Interviewer: The binder covers a mostly helical surface on a bacterial PIN domain-containing protein, where hydrophobic side chains lie among charged ones.

The target is: MQEENLILIDTGPIVALFDKDDRYHTQCLEILKEMREPLVTTWPVLTECFYLLNFSWEVQDSLWLFIRRGGIEIYHLGQDLLIRCHELMKQYSDLPMDLADATLVALADFLEVHKVFTLDHKDFSIYRFKQKKRFTLIPSII

The starting nanobody is: QVQLVESGGGLVQPGRSLRLSCAASGYPRIFLIMAWYRQAPGKQRELVASIDIAGSTKYADSVKGRFTISRDNGKNTVYLQMNSLKPEDTAVYYCNVDDTDYWGQGTQVTVSS

A model of the two together, with the target as the first chain:
Amino acid sequence: MQEENLILIDTGPIVALFDKDDRYHTQCLEILKEMREPLVTTWPVLTECFYLLNFSWEVQDSLWLFIRRGGIEIYHLGQDLLIRCHELMKQYSDLPMDLADATLVALADFLEVHKVFTLDHKDFSIYRFKQKKRFTLIPSII
Amino acid sequence: QVQLVESGGGLVQPGRSLRLSCAASGYPRIFLIMAWYRQAPGKQRELVASIDIAGSTKYADSVKGRFTISRDNGKNTVYLQMNSLKPEDTAVYYCNVDDTDYWGQGTQVTVSS
């Protein structure tokens, strides 16, 4: 398994890719077109995505097809990641950290993945995984 | 390996319509961008229209208002509805996916009296 080549993907870029009116649509499309690394996410992130894209079944259907055909891999959270998510949300309770972010940071701990495709640079520049490591943000500039 | 099969071309009179189809296969992924290009004799291949995964489209100025690109993500198929055809639309039409280097044989469109 080549886990170190994975990129975590957050709600923002997924919504931007599938909503043609999103201000970051073109930027995220160009980033993904050049990306070679597999994308991984979690069900809480996808729950947010499907909620935000509920203006069109056709758009939600396109996201489903993209996922089912390997565009994003969904990592299933087990009991160990559940405990880690609770700890992270306690640690970052003053922000606060939402569950979707917690699952991505917990997954970064477990898989030792340091790259995240996100538009939320404020929060992801604060988060640390493996106690002190910083995320590498994609894109590097919003 | 990507395989592209274009169809729907033909010989038509000016002012008529044609609908092109392109089935893309080889890897069962949804493509981020699907596009139609055309190449007339003695000219370079040019972009006619493109459509991305979210349905955002682009058109060459010469075809705006006359051509409509669409896609069916479930079938990995892109379409080009060509209305009000003109002699200058005569070309071999090719589809492309995600800017790959692979091109099919194309489909000939000839608009002539």

How do they meet?

Designer: Numbering sequentially along each chain, binder Ile30 and Leu32 in CDR1 and Ile53 in CDR2 cover a hydrophobic patch of target Phe18, Leu29, Leu32, Leu65 and Phe66, with polar contacts around it. None of these binders has been made or tested, so structures and outcomes alike are predictions.

Interviewer: Say we engineer I33V into the binder. Gain, loss, or no real change in binding?

Designer: No real change is predicted. Ile33 in CDR1 rests against target Leu29, while the shorter valine only grazes it, suggesting that this contact matters little. The start remains the running best.

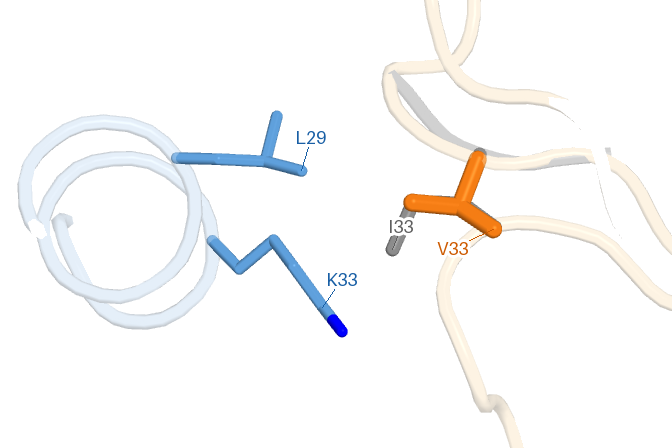
I33V beside target Leu29 and Lys33, with the old side chain gray, the new one orange and target residues blue. In every panel, a dashed line is a polar contact in that particular model; the text follows the consensus of the predictions, so the two can differ.

Interviewer: How does binding shift, if at all, with L32F?

Designer: Sharply downward, in the prediction. Binder Leu32 nestles against target Leu29, Leu32 and Lys33, but the mutant cannot be placed reliably. A rigid ring may suit that spot less well.

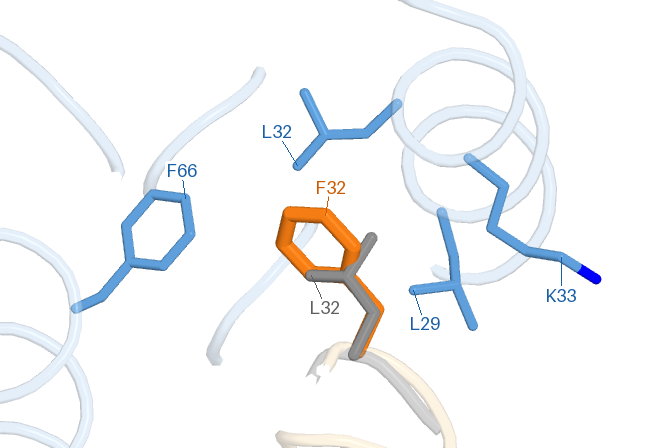
L32F beside target Leu29, Leu32, Lys33 and Phe66.

Interviewer: Does P28G/L32I improve complementarity at the interface?

Designer: No, predicted binding worsens. In CDR1, position 28 still skims target Arg69, and isoleucine keeps leucine's partners, so the contacts don't explain the loss.

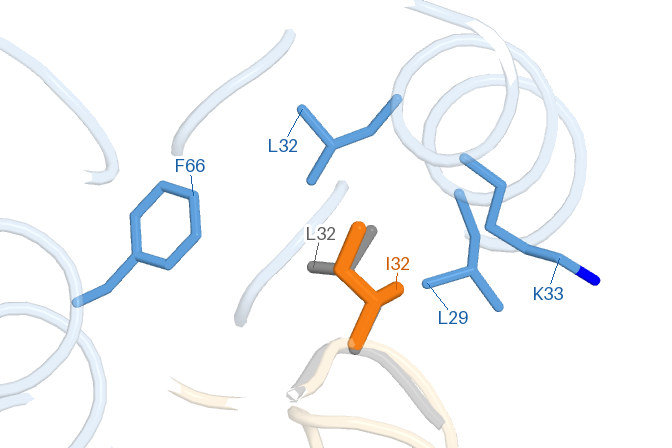
L32I beside target Leu29, Leu32, Lys33 and Phe66.

Interviewer: Say we introduce D52F/D99Q. Gain, loss, or no real change?

Designer: A large predicted loss, with no dependable binding position. Asp52 in CDR2 hydrogen-bonds to target His25, and Asp99 in CDR3 forms a salt bridge with target Lys33. Phenylalanine cannot make that hydrogen bond and glutamine lacks the charge, so either could be responsible.

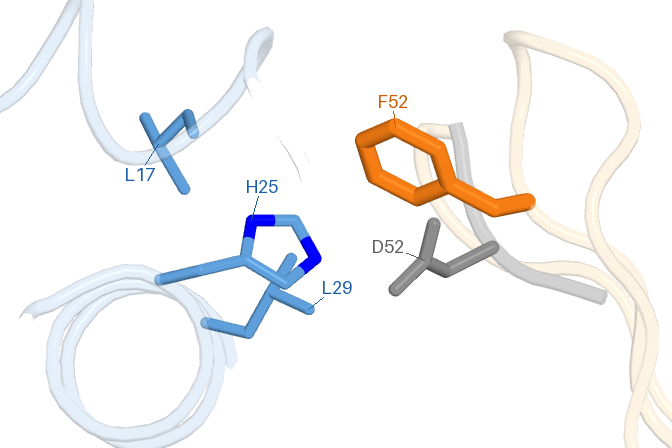
D52F beside target Leu17, His25 and Leu29.

Interviewer: Can you tell me how binding shifts with I53S?

Designer: It is expected to fall steeply. Binder Ile53 sits against target Phe18 and Phe66, whereas the mutant's placement is uncertain. Small, polar serine probably covers those rings poorly.

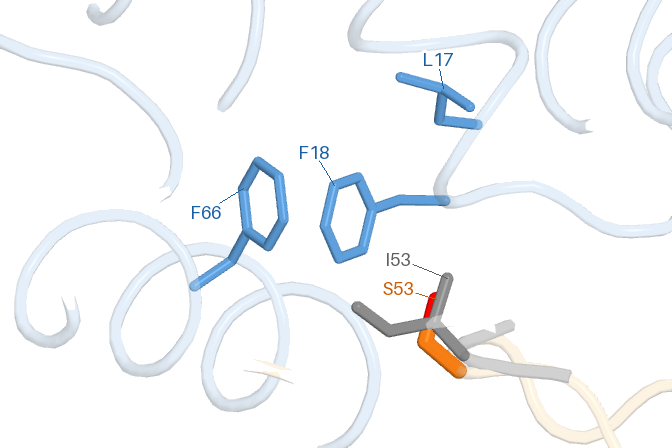
I53S, overlaid on the earlier design's pose, beside target Leu17, Phe18 and Phe66.

Interviewer: Does L32F/I53F improve the fit?

Designer: No, modelled binding is far worse. Both aliphatic side chains on the hydrophobic patch become rings, and no clear arrangement emerges. L32F is already damaging alone, so I53F's share is unknown.

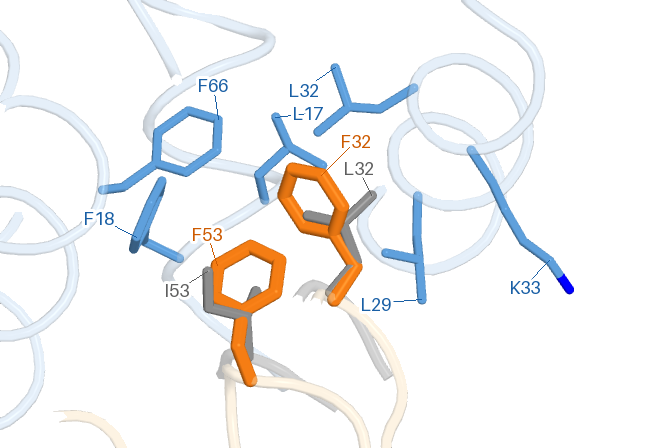
L32F/I53F beside target Phe18, Leu29, Leu32 and Phe66.

Interviewer: Suppose we make P28Y. Gain, loss, or neither?

Designer: Neither, by prediction. Tyrosine, like proline, only brushes target Arg69, so this CDR1 position seems peripheral.

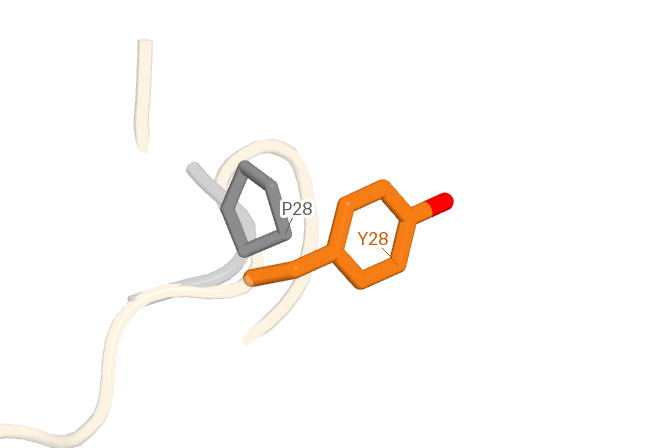
P28Y, with no target residue close enough to draw.

Interviewer: Which way, if any, does I53V move binding?

Designer: Downward, as computed. Valine keeps the contact with target Phe18 but loses Phe66. It is still hydrophobic, but apparently too short to span both rings.

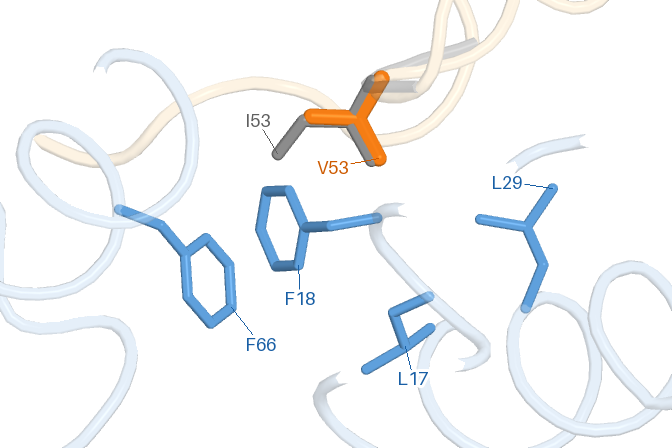
I53V beside target Leu17, Phe18, Leu29 and Phe66.

Interviewer: Does R29K/L32F make the surfaces more complementary?

Designer: No, predicted binding weakens. Lysine in CDR1 grazes target Arg69 as arginine does. Phenylalanine keeps target Leu29 and Leu32 but trades Lys33 for Phe66, possibly a poor exchange. The contacts don't show why this mutant suffers less than L32F alone.

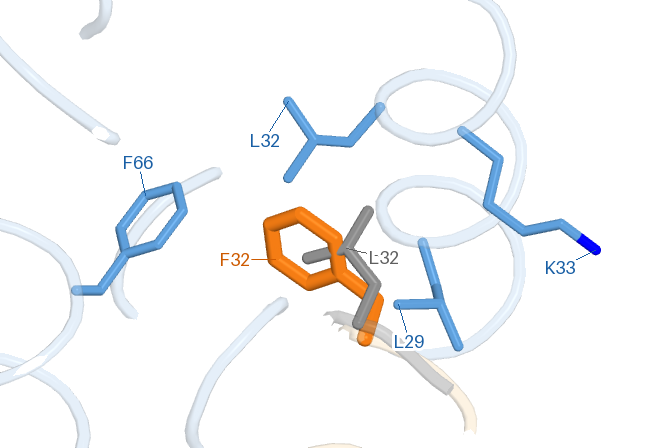
L32F beside target Leu29, Leu32, Lys33 and Phe66.

Interviewer: Say we engineer in D52L/A54S. Gain, loss, or no real change?

Designer: A heavy computed loss, leaving the binder's position unresolved. Leucine cannot keep Asp52's hydrogen bond to target His25, and serine adds polarity where Ala54 in CDR2 meets target Phe18 and Lys20. Either swap may hurt.

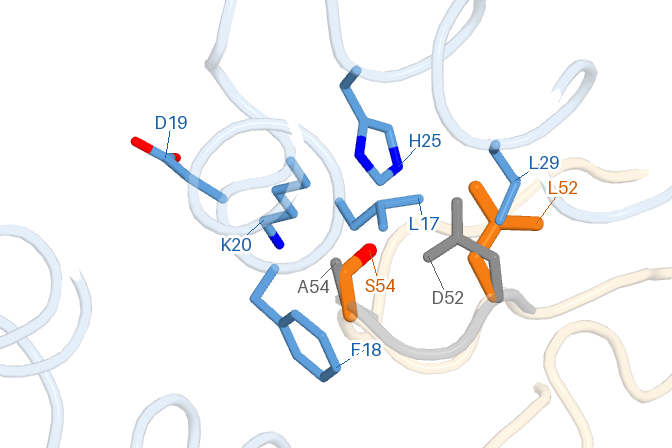
D52L/A54S, overlaid on the earlier design's pose, beside target Phe18, Lys20, His25 and Leu29.

Interviewer: How does binding respond to I53D/A54W?

Designer: It drops a long way in the prediction, with no trustworthy placement. A charge now replaces the isoleucine against target Phe18 and Phe66, and a bulky ring replaces the neighboring alanine. Charge burial and crowding are both plausible causes.

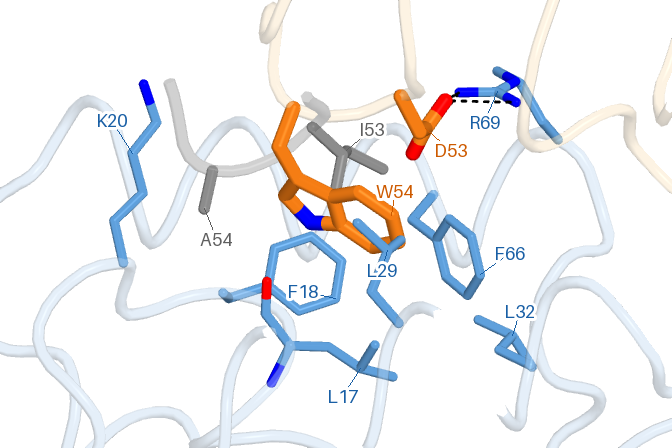
I53D/A54W beside target Phe18, Lys20 and Phe66.

Interviewer: Does R29W improve complementarity?

Designer: No, predicted binding is about unchanged. Tryptophan, like arginine, hardly reaches target Arg69. Binder Ile30 loses its contact with target Leu65, at no evident net cost.

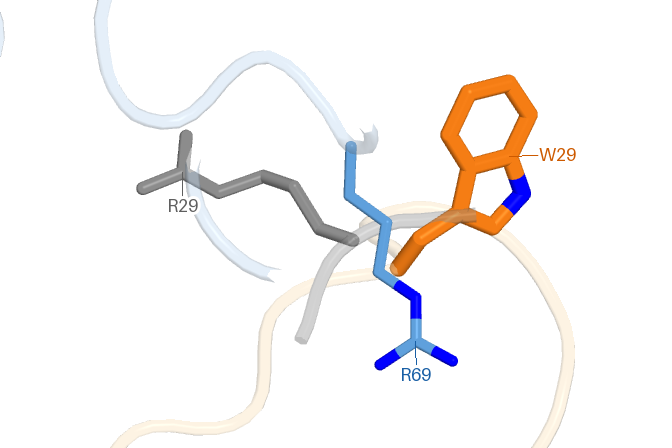
R29W beside target Arg69.

Interviewer: Take R29A/L32V. Gain, loss, or neither?

Designer: A large predicted loss, without a convincing bound arrangement. Binder Arg29 only skims the target, so I suspect valine falls short of target Leu29, Leu32 and Lys33, though this mutant doesn't separate the swaps.

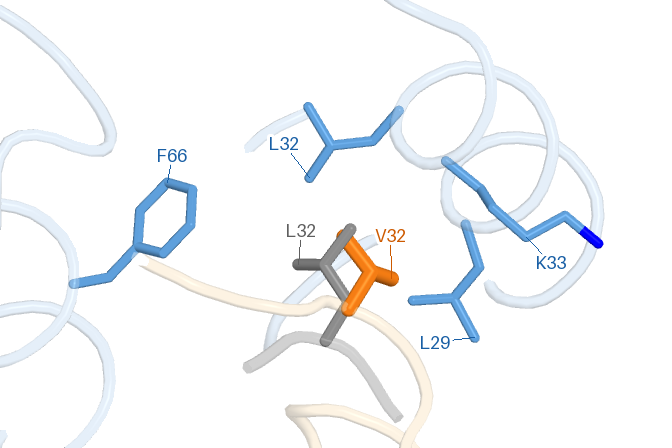
L32V beside target Leu29, Leu32, Lys33 and Phe66.

Interviewer: How does binding shift, if at all, with F31P/G55W?

Designer: Upward, in the prediction, and this becomes the running best. In CDR2, Gly55 only grazes target Lys20, whereas tryptophan lies against target Glu58 and Val59. In CDR1, position 31 has no lasting contact before or after, but binder Arg29 and Leu32 gain target Phe66, while Ile33 loses target Leu29. The added ring surface may help, as may proline shaping the loop. Both swaps carry forward.

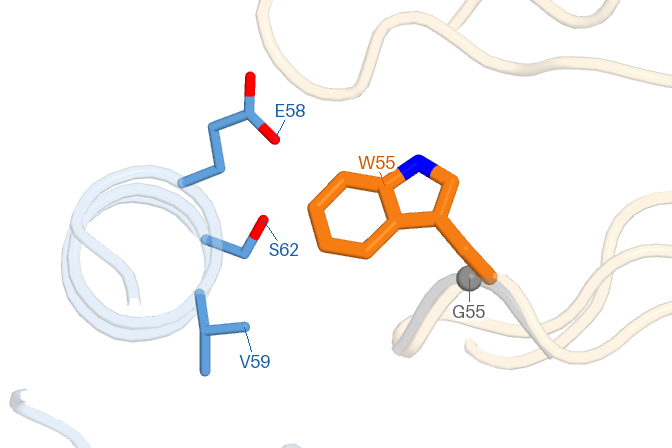
G55W beside target Glu58, Val59 and Ser62.

Interviewer: Does adding L32M/D99G improve the fit?

Designer: No, computed binding worsens. Methionine reaches target Leu17 but gives up Lys33, and glycine removes the salt bridge to that same lysine. Binder Arg29 and Ile53 also lose target Phe66, although Ile30 gains target Arg69. Releasing the lysine and uncovering part of that ring could both contribute.

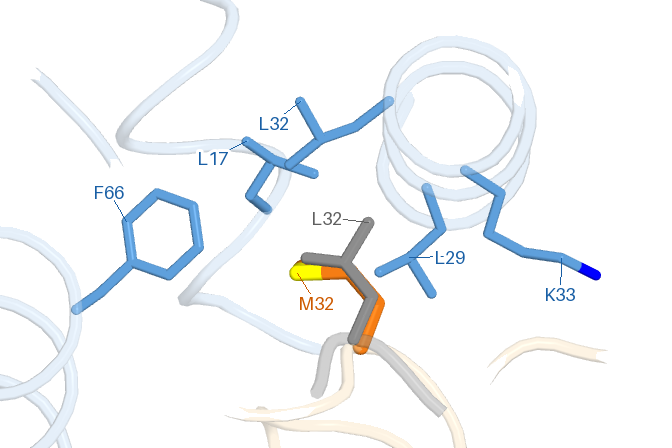
L32M beside target Leu17, Leu29, Leu32, Lys33 and Phe66.

Interviewer: Say we put I53L/W55F into the running best. Gain, loss, or no real change?

Designer: No real change is expected, so neither swap is kept. Leucine still spans target Phe18 and Phe66 and adds a backbone hydrogen bond with target Ser62. Phenylalanine keeps target Glu58 and Val59 and also meets Ser62, while binder Arg29 loses target Phe66. Similar chemistry seems to do a similar job.

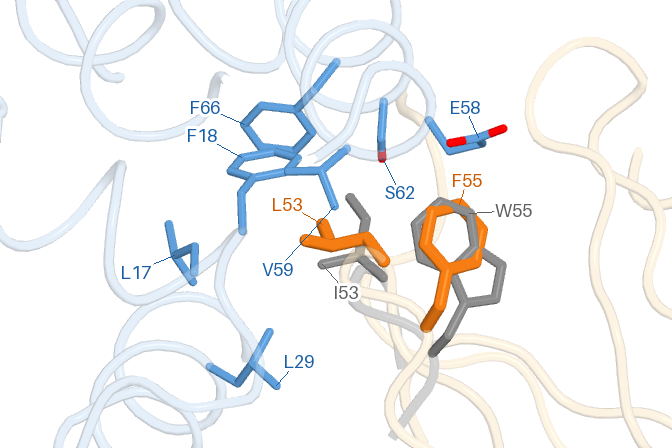
I53L/W55F beside target Phe18, Glu58, Val59, Ser62 and Phe66.

Interviewer: Can you tell me how binding shifts with I33E/A54K?

Designer: Far downward, as modelled, and the binder has no settled position. Its Ile33 only brushes target Glu30 and Lys33, while Ala54 tucks against target Phe18 and Lys20. Each swap could bring like charges together, and lysine may also be too long.

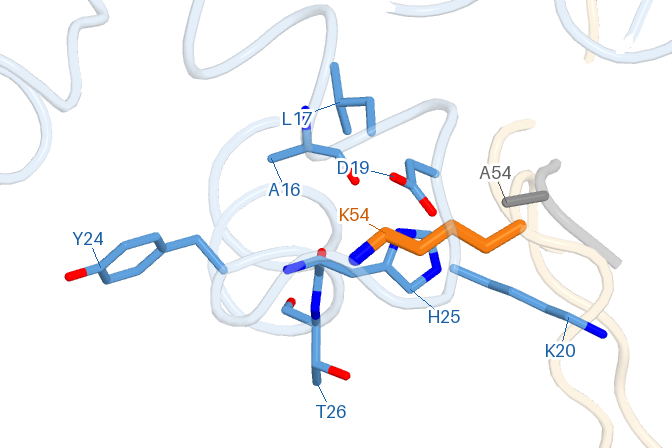
A54K, overlaid on the earlier design's pose, beside target Asp19, Lys20 and His25.

Interviewer: Does I30M improve complementarity?

Designer: Yes, predicted binding improves, making this the running best. Methionine keeps target Leu65 and Phe66 and adds Ser62, probably because its flexible, unbranched chain reaches farther. Binder Arg29 exchanges its contact with target Phe66 for a hydrogen bond to the backbone of target Leu32.

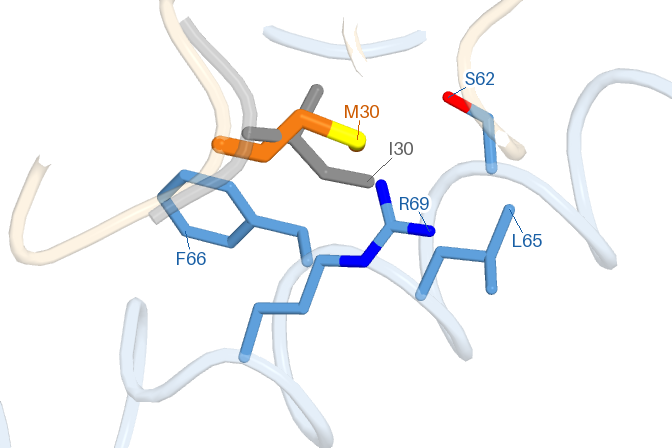
I30M beside target Ser62, Leu65, Phe66 and Arg69.

Interviewer: Which design is best overall?

Designer: The one carrying I30M/F31P/G55W. It is predicted to bind far better than the start, with moderate confidence in its interface.

Its sequence is: QVQLVESGGGLVQPGRSLRLSCAASGYPRMPLIMAWYRQAPGKQRELVASIDIAWSTKYADSVKGRFTISRDNGKNTVYLQMNSLKPEDTAVYYCNVDDTDYWGQGTQVTVSS

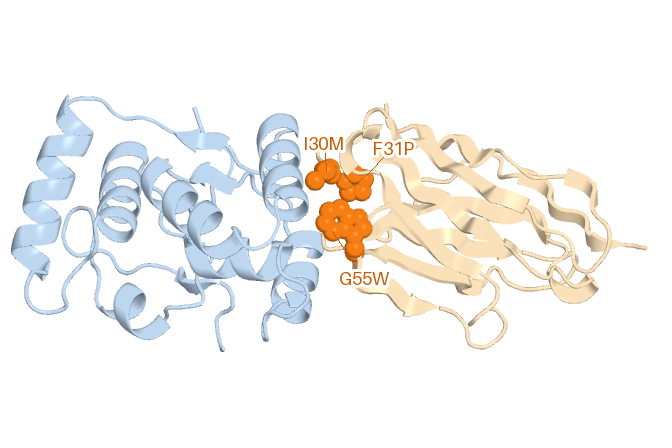
The final complex, with the target pale blue, the binder pale orange and the I30M/F31P/G55W side chains as orange spheres.

Interviewer: What does this target want from a binder?

Designer: The predictions favor well-sized, nonaromatic side chains on the hydrophobic patch: methionine at binder position 30, leucine at 32, and isoleucine, or perhaps leucine, at 53. They also favor an aromatic ring at 55 against target Glu58 and Val59, though it appears only alongside binder Pro31.

Around that core, the favored designs keep a small Ala54, Asp52 paired with target His25, and Asp99 paired with target Lys33. Framework Asn73, Gly74 and Asn76, never varied, hydrogen-bond to target Arg69. Binder positions 28, 29 and 33 each tolerate a lone swap without benefit.

The predictions argue against phenylalanine at 32 and short or polar side chains at 53. On the weaker evidence of paired swaps, they also discourage other replacements at 32, added bulk or polarity at 54, and removing either aspartate.